# Mutating a minibinder against a Spirochaetia anti-sigma factor antagonist

The target is an anti-sigma factor antagonist from Spirochaetia, possibly one domain of the full protein. Its site is a mostly helical surface with hydrophobic, polar and charged residues.

Target sequence: MQIEVRNLERASILNLKGRLDLEHVARLSESVMEALNRSQKYIVLNMIDVTDISSTGIGRILQLSRECESRGAALALSDPSAVVEYVLDLARLKDIFQIYASDQEALEKLQR

Starting minibinder, 73 residues: SRFREFLRRNPKFKDFSRRILRFIEHLYDALEDNGFSEDFLDRFLDSLANAENEDDAYEAADEYLDVLLRRVR

Co-folded model of the target and the binder:
């Protein structure tokens, strides 16, 4: 899994590419924690290029969302790929996460 | 429902966040919808009953989500 990071004034956009599974969740955690250490208030996980997601990947995102909340930040998902949409729907998780159709929509809704 | 009755019998969950409560309820429903037996669902509820905090509940849920995804994928 590759992560491309774009740092904005109060937000970080993390473009996730590839598989989000046991072997790759550590990289996700490192990137999110780095954004939190930069005092970012909004973290957006762009998932347009996520090719697969496992239960471990989902669990890590949940854990990171809780960590963001504990630090006064918010975490959202944007632009989920077809496979991510399928898994979230199958597991009935779409209302567990803040999910938006685009990075811009996520930023607008989070920065209220 | 069996899940709502479970929550009534385990008042500790009233102090859990809405997110974890929605997650475990939705996972219970997904397991039921995908043909897991009542005995299997009871094991999920027992694992949740043994959770002492939200982290324990997330760990239990992650295990059962893994089983769900392996069956349907």
């Amino acid at each position: 899994m590759q992560i491309e990071v774009r740092n904005l004034e109060r937000a970080s956009i993390l473009n996730l590419k590839g598989r989000l599974d046991l072997e790759h969740v550590a990289r996700l955690s490192e990137s999110v924690m780095e954004a939190l250490n930069r005092s970012q208030k909004y973290i957006v996980l762009n998932m347009i290029d996520v090719t697969d997601i496992s239960s471990t990947g989902i669990g890590r995102i949940l854990q990171l969302s809780r960590e963001c909340e504990s630090r006064g930040a918010a975490l959202a998902l944007s632009d989920p790929s077809a496979v991510v949409e399928y898994v979230l729907d199958l597991a009935r998780l779409k209302d567990i996460f803040q999910i938006y159709a685009s990075d811009q929509e996520a930023l607008e809704k989070l920065q209220r | 429902s069996r899940f709502r009755e479970f929550l009534r019998r385990n008042p500790k969950f009233k102090d859990f966040s809405r997110r974890i409560l929605r997650f475990i309820e939705h996972l219970y429903d997904a397991l039921e919808d995908n043909g897991f037996s009542e005995d299997f669902l009871d094991r999920f509820l027992d694992s949740l009953a043994n959770a002492e905090n939200e982290d324990d509940a997330y760990e239990a849920a992650d295990e059962y989500l893994d089983v769900l995804l392996r069956r349907v994928r």

All structures and binding changes here come from computational prediction, and none is measured. Each design is made from the current lead, initially the starting minibinder. Residues belong to the binder unless marked as the target's.

## 1. R19E and F23G

Flag on R19E with F23G: a large predicted affinity loss. In the lead, R19 forms a salt bridge with target E69, and F23 rests against target L62, L93 and I96. The variant cannot be placed reliably. Glutamate may repel target E69, while glycine removes a hydrophobic ring and may loosen the helix.

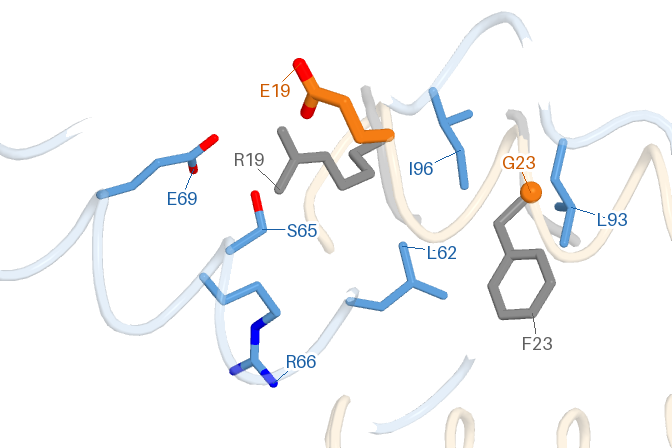
R19E and F23G, with old side chains in gray, new ones in orange, and target residues including L62, E69, L93 and I96 in blue. Dashes in these pictures mark polar contacts in a single prediction; the text follows the consensus of the predictions, so the two can differ.

## 2. R19M, A30Q and D62H

Per the model, binding after R19M, A30Q and D62H moves downward from the current lead. Beforehand, R19 hydrogen-bonds to target S65, A30 sits against target A91 and R92, and D62 grazes target S55, T56 and G59. Glutamine may crowd the alanine's space, but without a dependable new structure, the three effects stay unresolved.

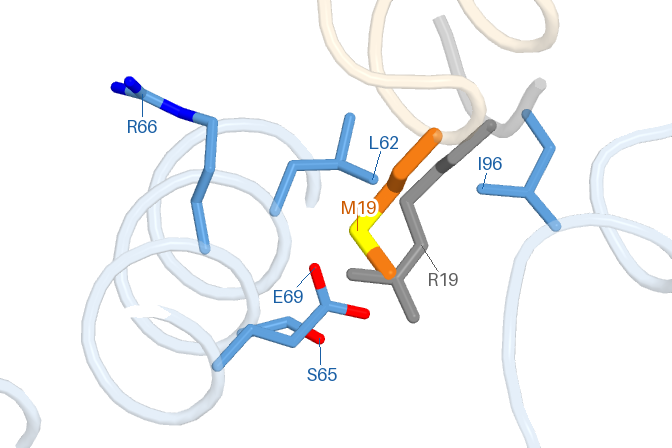
R19M beside target L62, S65, R66, E69 and I96.

## 3. I20Y

As a variant of the current lead, I20Y is predicted to be a weaker binder. I20 has no consistent contact with the target, and the tyrosine variant's placement is uncertain. The contacts do not explain this loss.

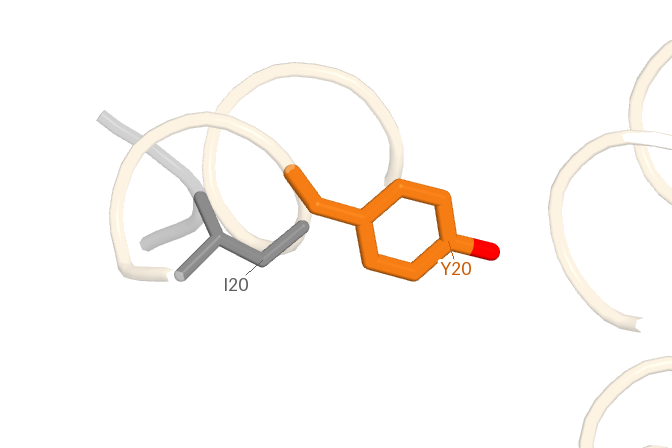
I20Y, with no target residue near enough to draw.

## 4. D33A

Flag on D33A: a predicted affinity loss. D33 forms a salt bridge with R92 in a target loop, which alanine cannot do. No trustworthy complex emerges, but this single mutation suggests that a negative charge opposite that arginine helps hold the binder in place.

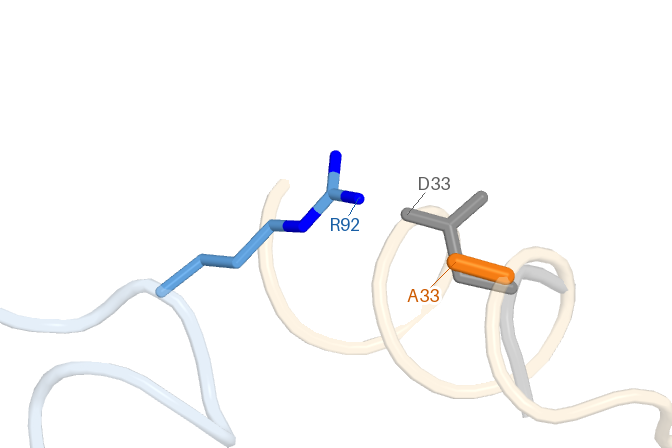
D33A beside target R92.

## 5. R22I and H26F

Modelled binding after R22I and H26F falls far below the current lead. R22 lies against target I96, while H26 hydrogen-bonds to target D95 and the backbone of target R92. The new contacts are unresolved. Phenylalanine's side chain can make neither bond and may be too bulky here, though R22I could also contribute.

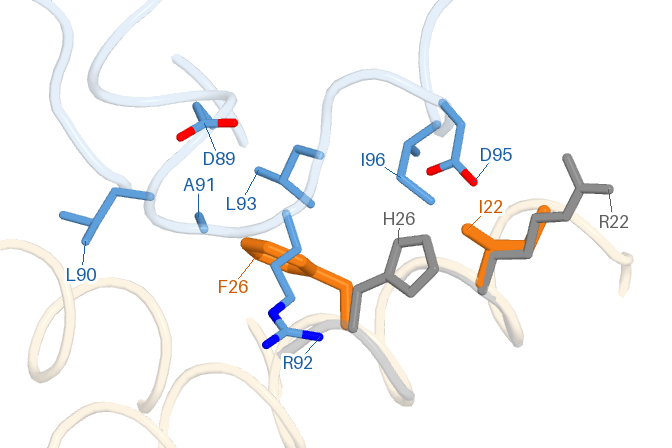
H26F and R22I, laid onto the earlier design's pose, near target R92, L93, D95 and I96.

## 6. F23Y, H26E and D33T

The variant with F23Y, H26E and D33T is predicted to bind far more weakly than the current lead. It has no reliable pose, but the old contacts suggest possible costs. Tyrosine brings a hydroxyl toward target L62 and L93, glutamate puts negative charge near target D95, and threonine gives up the salt bridge to target R92.

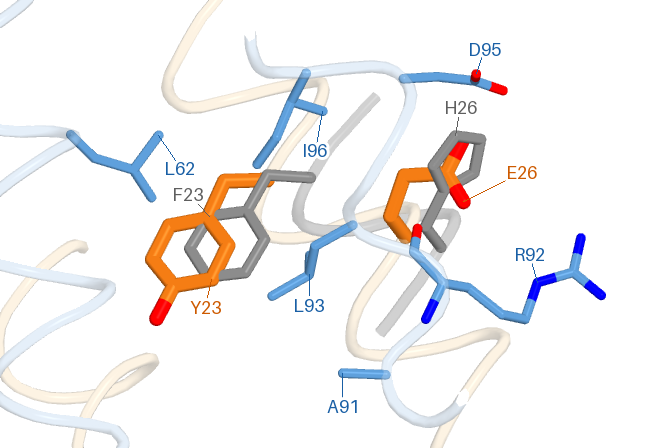
F23Y and H26E near target L62, R92, L93, D95 and I96.

## 7. F23K and V72A

Flag on F23K with V72A: a steep drop in computed affinity. Lysine replaces the ring touching target L62, L93 and I96, and alanine shortens the side chain that meets target L90. The binding geometry becomes uncertain. Burying a charge among hydrophobic residues is a plausible penalty, although this pair does not isolate it.

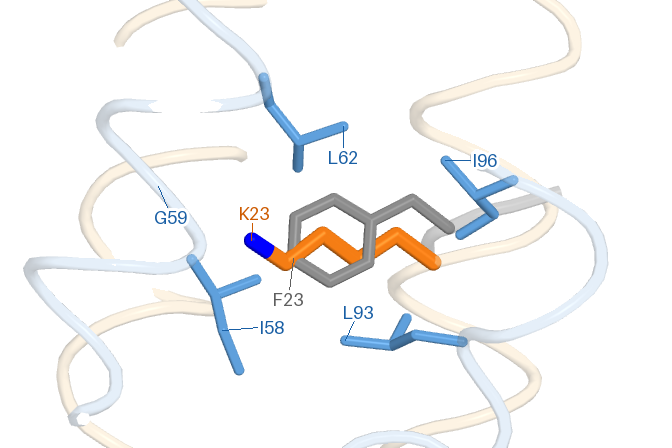
F23K among target I58, G59, L62, L93 and I96.

## 8. I20Y, H26S and D62I

Per the model, binding after I20Y, H26S and D62I moves upward, and this design becomes the current lead. I62 settles against target S55 and G59, which the aspartate only brushed. S26 keeps the hydrogen bond to the backbone of target R92 but drops the one to target D95. Y20 makes no consistent target contact.

Elsewhere, R22 gains a hydrogen bond to the backbone of target D95. Y58 leaves target R66 to touch target G59 and bond to its backbone. A nonpolar side chain may cover the surface around that glycine better than an acid does, but credit belongs to the combination, especially as I20Y alone is unfavorable.

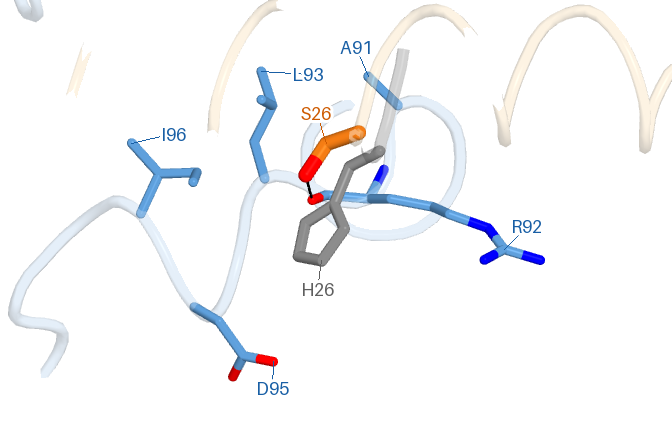
H26S beside target A91, R92, L93, D95 and I96.

## 9. E54Q and L69H

As a variant of the current lead, E54Q with L69H is a much weaker predicted binder. E54 pairs with target R66, and L69 fits against target S55 and V87. The variant has no convincing placement. Neutralizing the acid and making the leucine position more polar could both be costly.

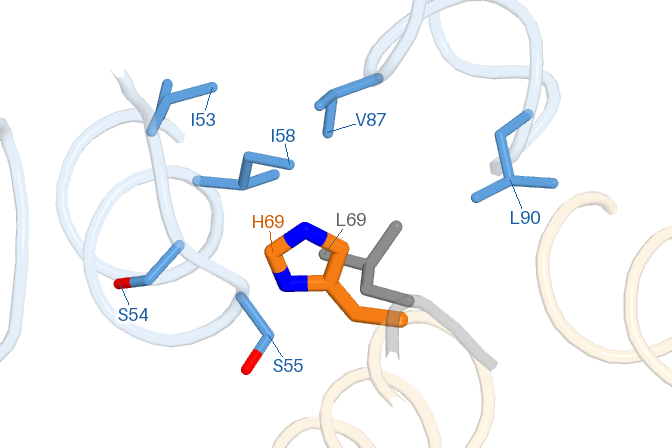
L69H near target I53, S55, I58, V87 and L90.

## 10. L68M

Flag on L68M: a predicted affinity gain, so the mutation joins the current lead. Methionine touches target A91 just as leucine does, while R73 picks up contact with target V87. The longer, more flexible side chain may let the helix end sit more comfortably, though its own contacts reveal little.

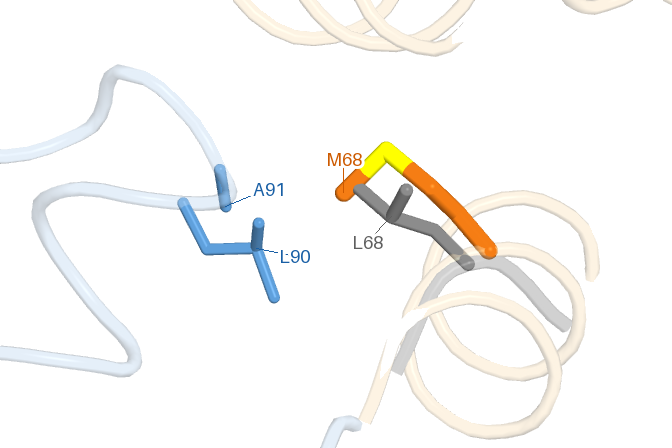
L68M beside target L90 and A91.

## 11. S26G and L65F

Computed binding after S26G and L65F moves sharply downward from the current lead. F65 keeps leucine's contacts with target S55 and I58 and also reaches target A91 and L93. G26, however, loses the hydrogen bond to the backbone of target R92, and A30 loses contact with that residue. R19 also gives up a bond to the backbone of target I96.

Glycine may weaken the helix, or the larger ring may push it off the loop. Added hydrophobic contact need not mean a better fit.

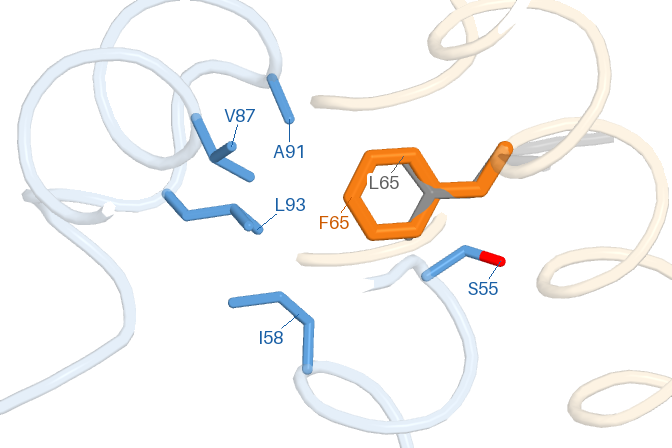
L65F among target S55, I58, V87, A91 and L93.

## 12. D66E and L69M

With D66E and L69M, the design is expected to be a weaker binder than the current lead. D66 hydrogen-bonds to target S55, whereas the longer E66 only skims it. M69 retains target S55 and V87 and adds target S54 and I58, and the V72 backbone gains a bond to target Y86. The lost serine bond may outweigh these additions, but neither mutation is tested alone.

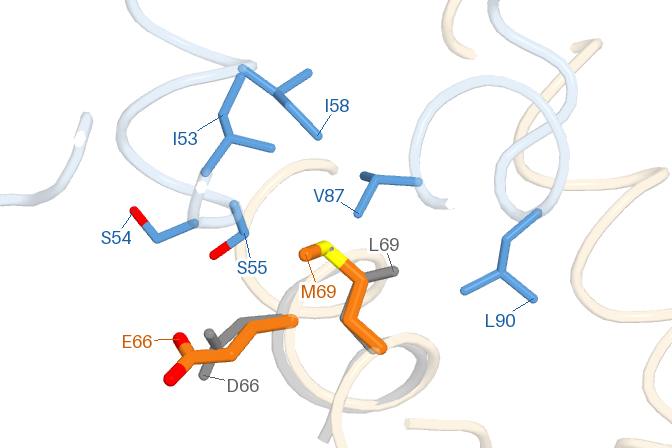
L69M and D66E near target S54, S55, I58 and V87.

## 13. R19L

Flag on R19L: a gain in predicted affinity, making this the current lead. R19 has a salt bridge to target E69 and hydrogen bonds to target S65 and the backbone of target I96. Leucine surrenders these, stays against target L62 and S65, and adds target R66.

Polar bonds at a surface compete with water and can be worth less than they appear. Compact nonpolar packing seems to suit this spot better, and removing a positive charge near target R66 may help too.

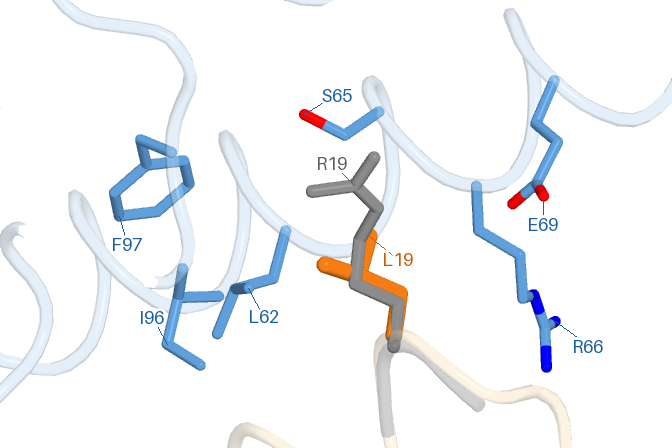
R19L beside target L62, S65, R66, E69 and I96.

## 14. D33E

Per the model, binding after D33E moves neither up nor down appreciably, and the current lead keeps D33. Both acids form the salt bridge with target R92. Together with D33A, this suggests that charge matters more here than side-chain length.

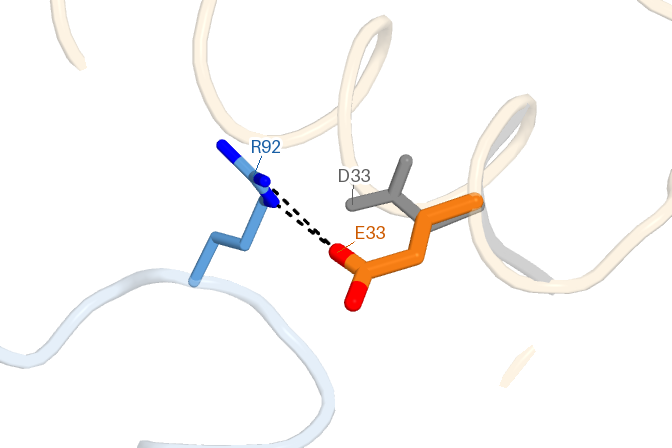
D33E beside target R92.

## 15. Y58F and M68F

As a variant of the current lead, Y58F with M68F is a stronger predicted binder, and both mutations carry forward. F58 loses tyrosine's hydrogen bond to the backbone of target G59 but still covers target G59, L62 and Q63. F68 extends from target A91 to target L90. Broader hydrophobic coverage could explain the gain, as could no longer having to bury a hydroxyl.

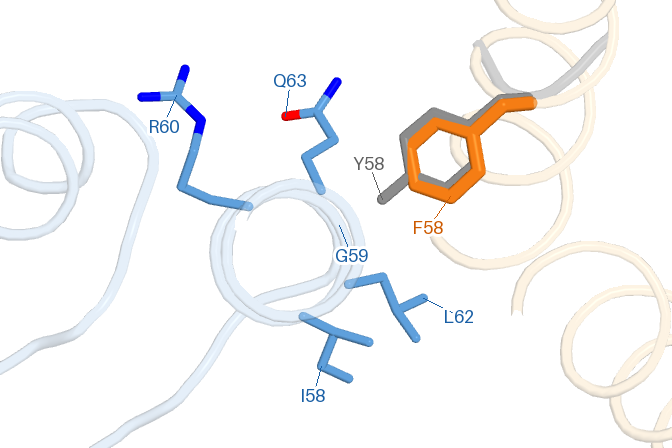
Y58F near target I58, G59, L62 and Q63.

## 16. E59D

Flag on E59D: little or no predicted affinity change, so the current lead stands. E59 hydrogen-bonds to target Q63, which the shorter aspartate hardly reaches. That bond appears to contribute little.

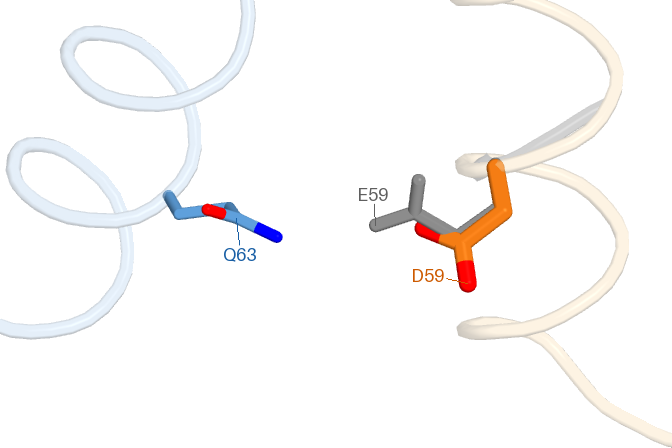
E59D beside target Q63.

## 17. L31F, D33E and E59D

Modelled binding after L31F, D33E and E59D stays about level with the current lead, and none is kept. Neither residue at position 31 engages the target consistently. E33 preserves the salt bridge to target R92, while D59 lets go of target Q63, again without apparent cost.

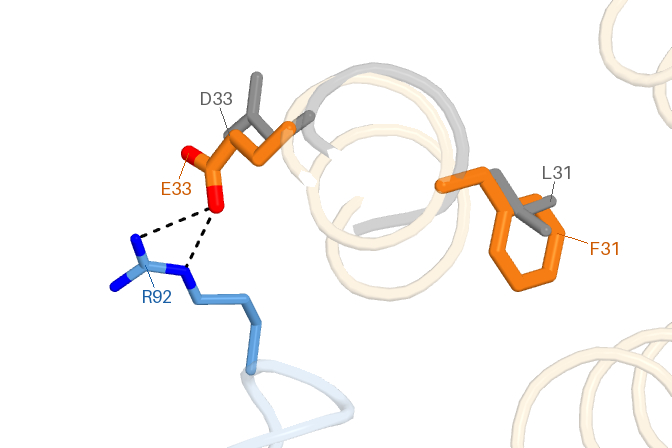
D33E and L31F, with target R92.

## The final design

The best design overall is design 15, which carries R19L, I20Y, H26S, Y58F, D62I and L68F relative to the start. Its predicted binding is far better than the starting minibinder's, and its interface is modelled with confidence. In this complex, Y20 does reach the target, at L62 and R66.

Final sequence: SRFREFLRRNPKFKDFSRLYLRFIESLYDALEDNGFSEDFLDRFLDSLANAENEDDAFEAAIEYLDVFLRRVR

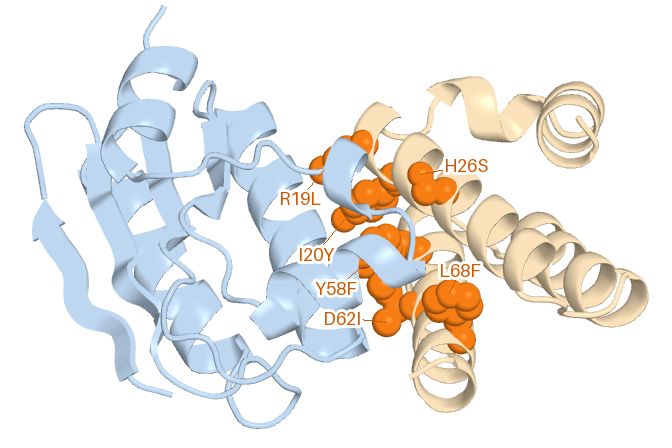
The whole final complex, with the target in pale blue, the binder in pale orange, and side chains that differ from the start as orange spheres.

## What this target wants from a binder

The predictions favor two helices presenting a broad nonpolar face. L19, Y20, F23 and F58 gather around target L62. I62, L65 and L69 cover target S55 and nearby I58, G59 and V87, while F68 meets target L90 and A91. Single mutations support leucine over arginine at 19 and methionine over leucine at 68; the other gains, including F68, come in combinations.

Around that face, the predictions favor an acid of either length at 33, opposite target R92. Less direct evidence supports a small hydrogen-bonding residue at 26, aspartate at 66 for target S55, and an acid at 54 for target R66. Positions 31 and 59 tolerate the changes tried.

The predictions disfavor removing the charge at 33 and introducing Y20 alone into the starting binder. Other choices to avoid, each seen only alongside further mutations, are glycine at 23 or 26, lysine or tyrosine at 23, glutamate at 19 or 26, phenylalanine at 26 or 65, and histidine at 69.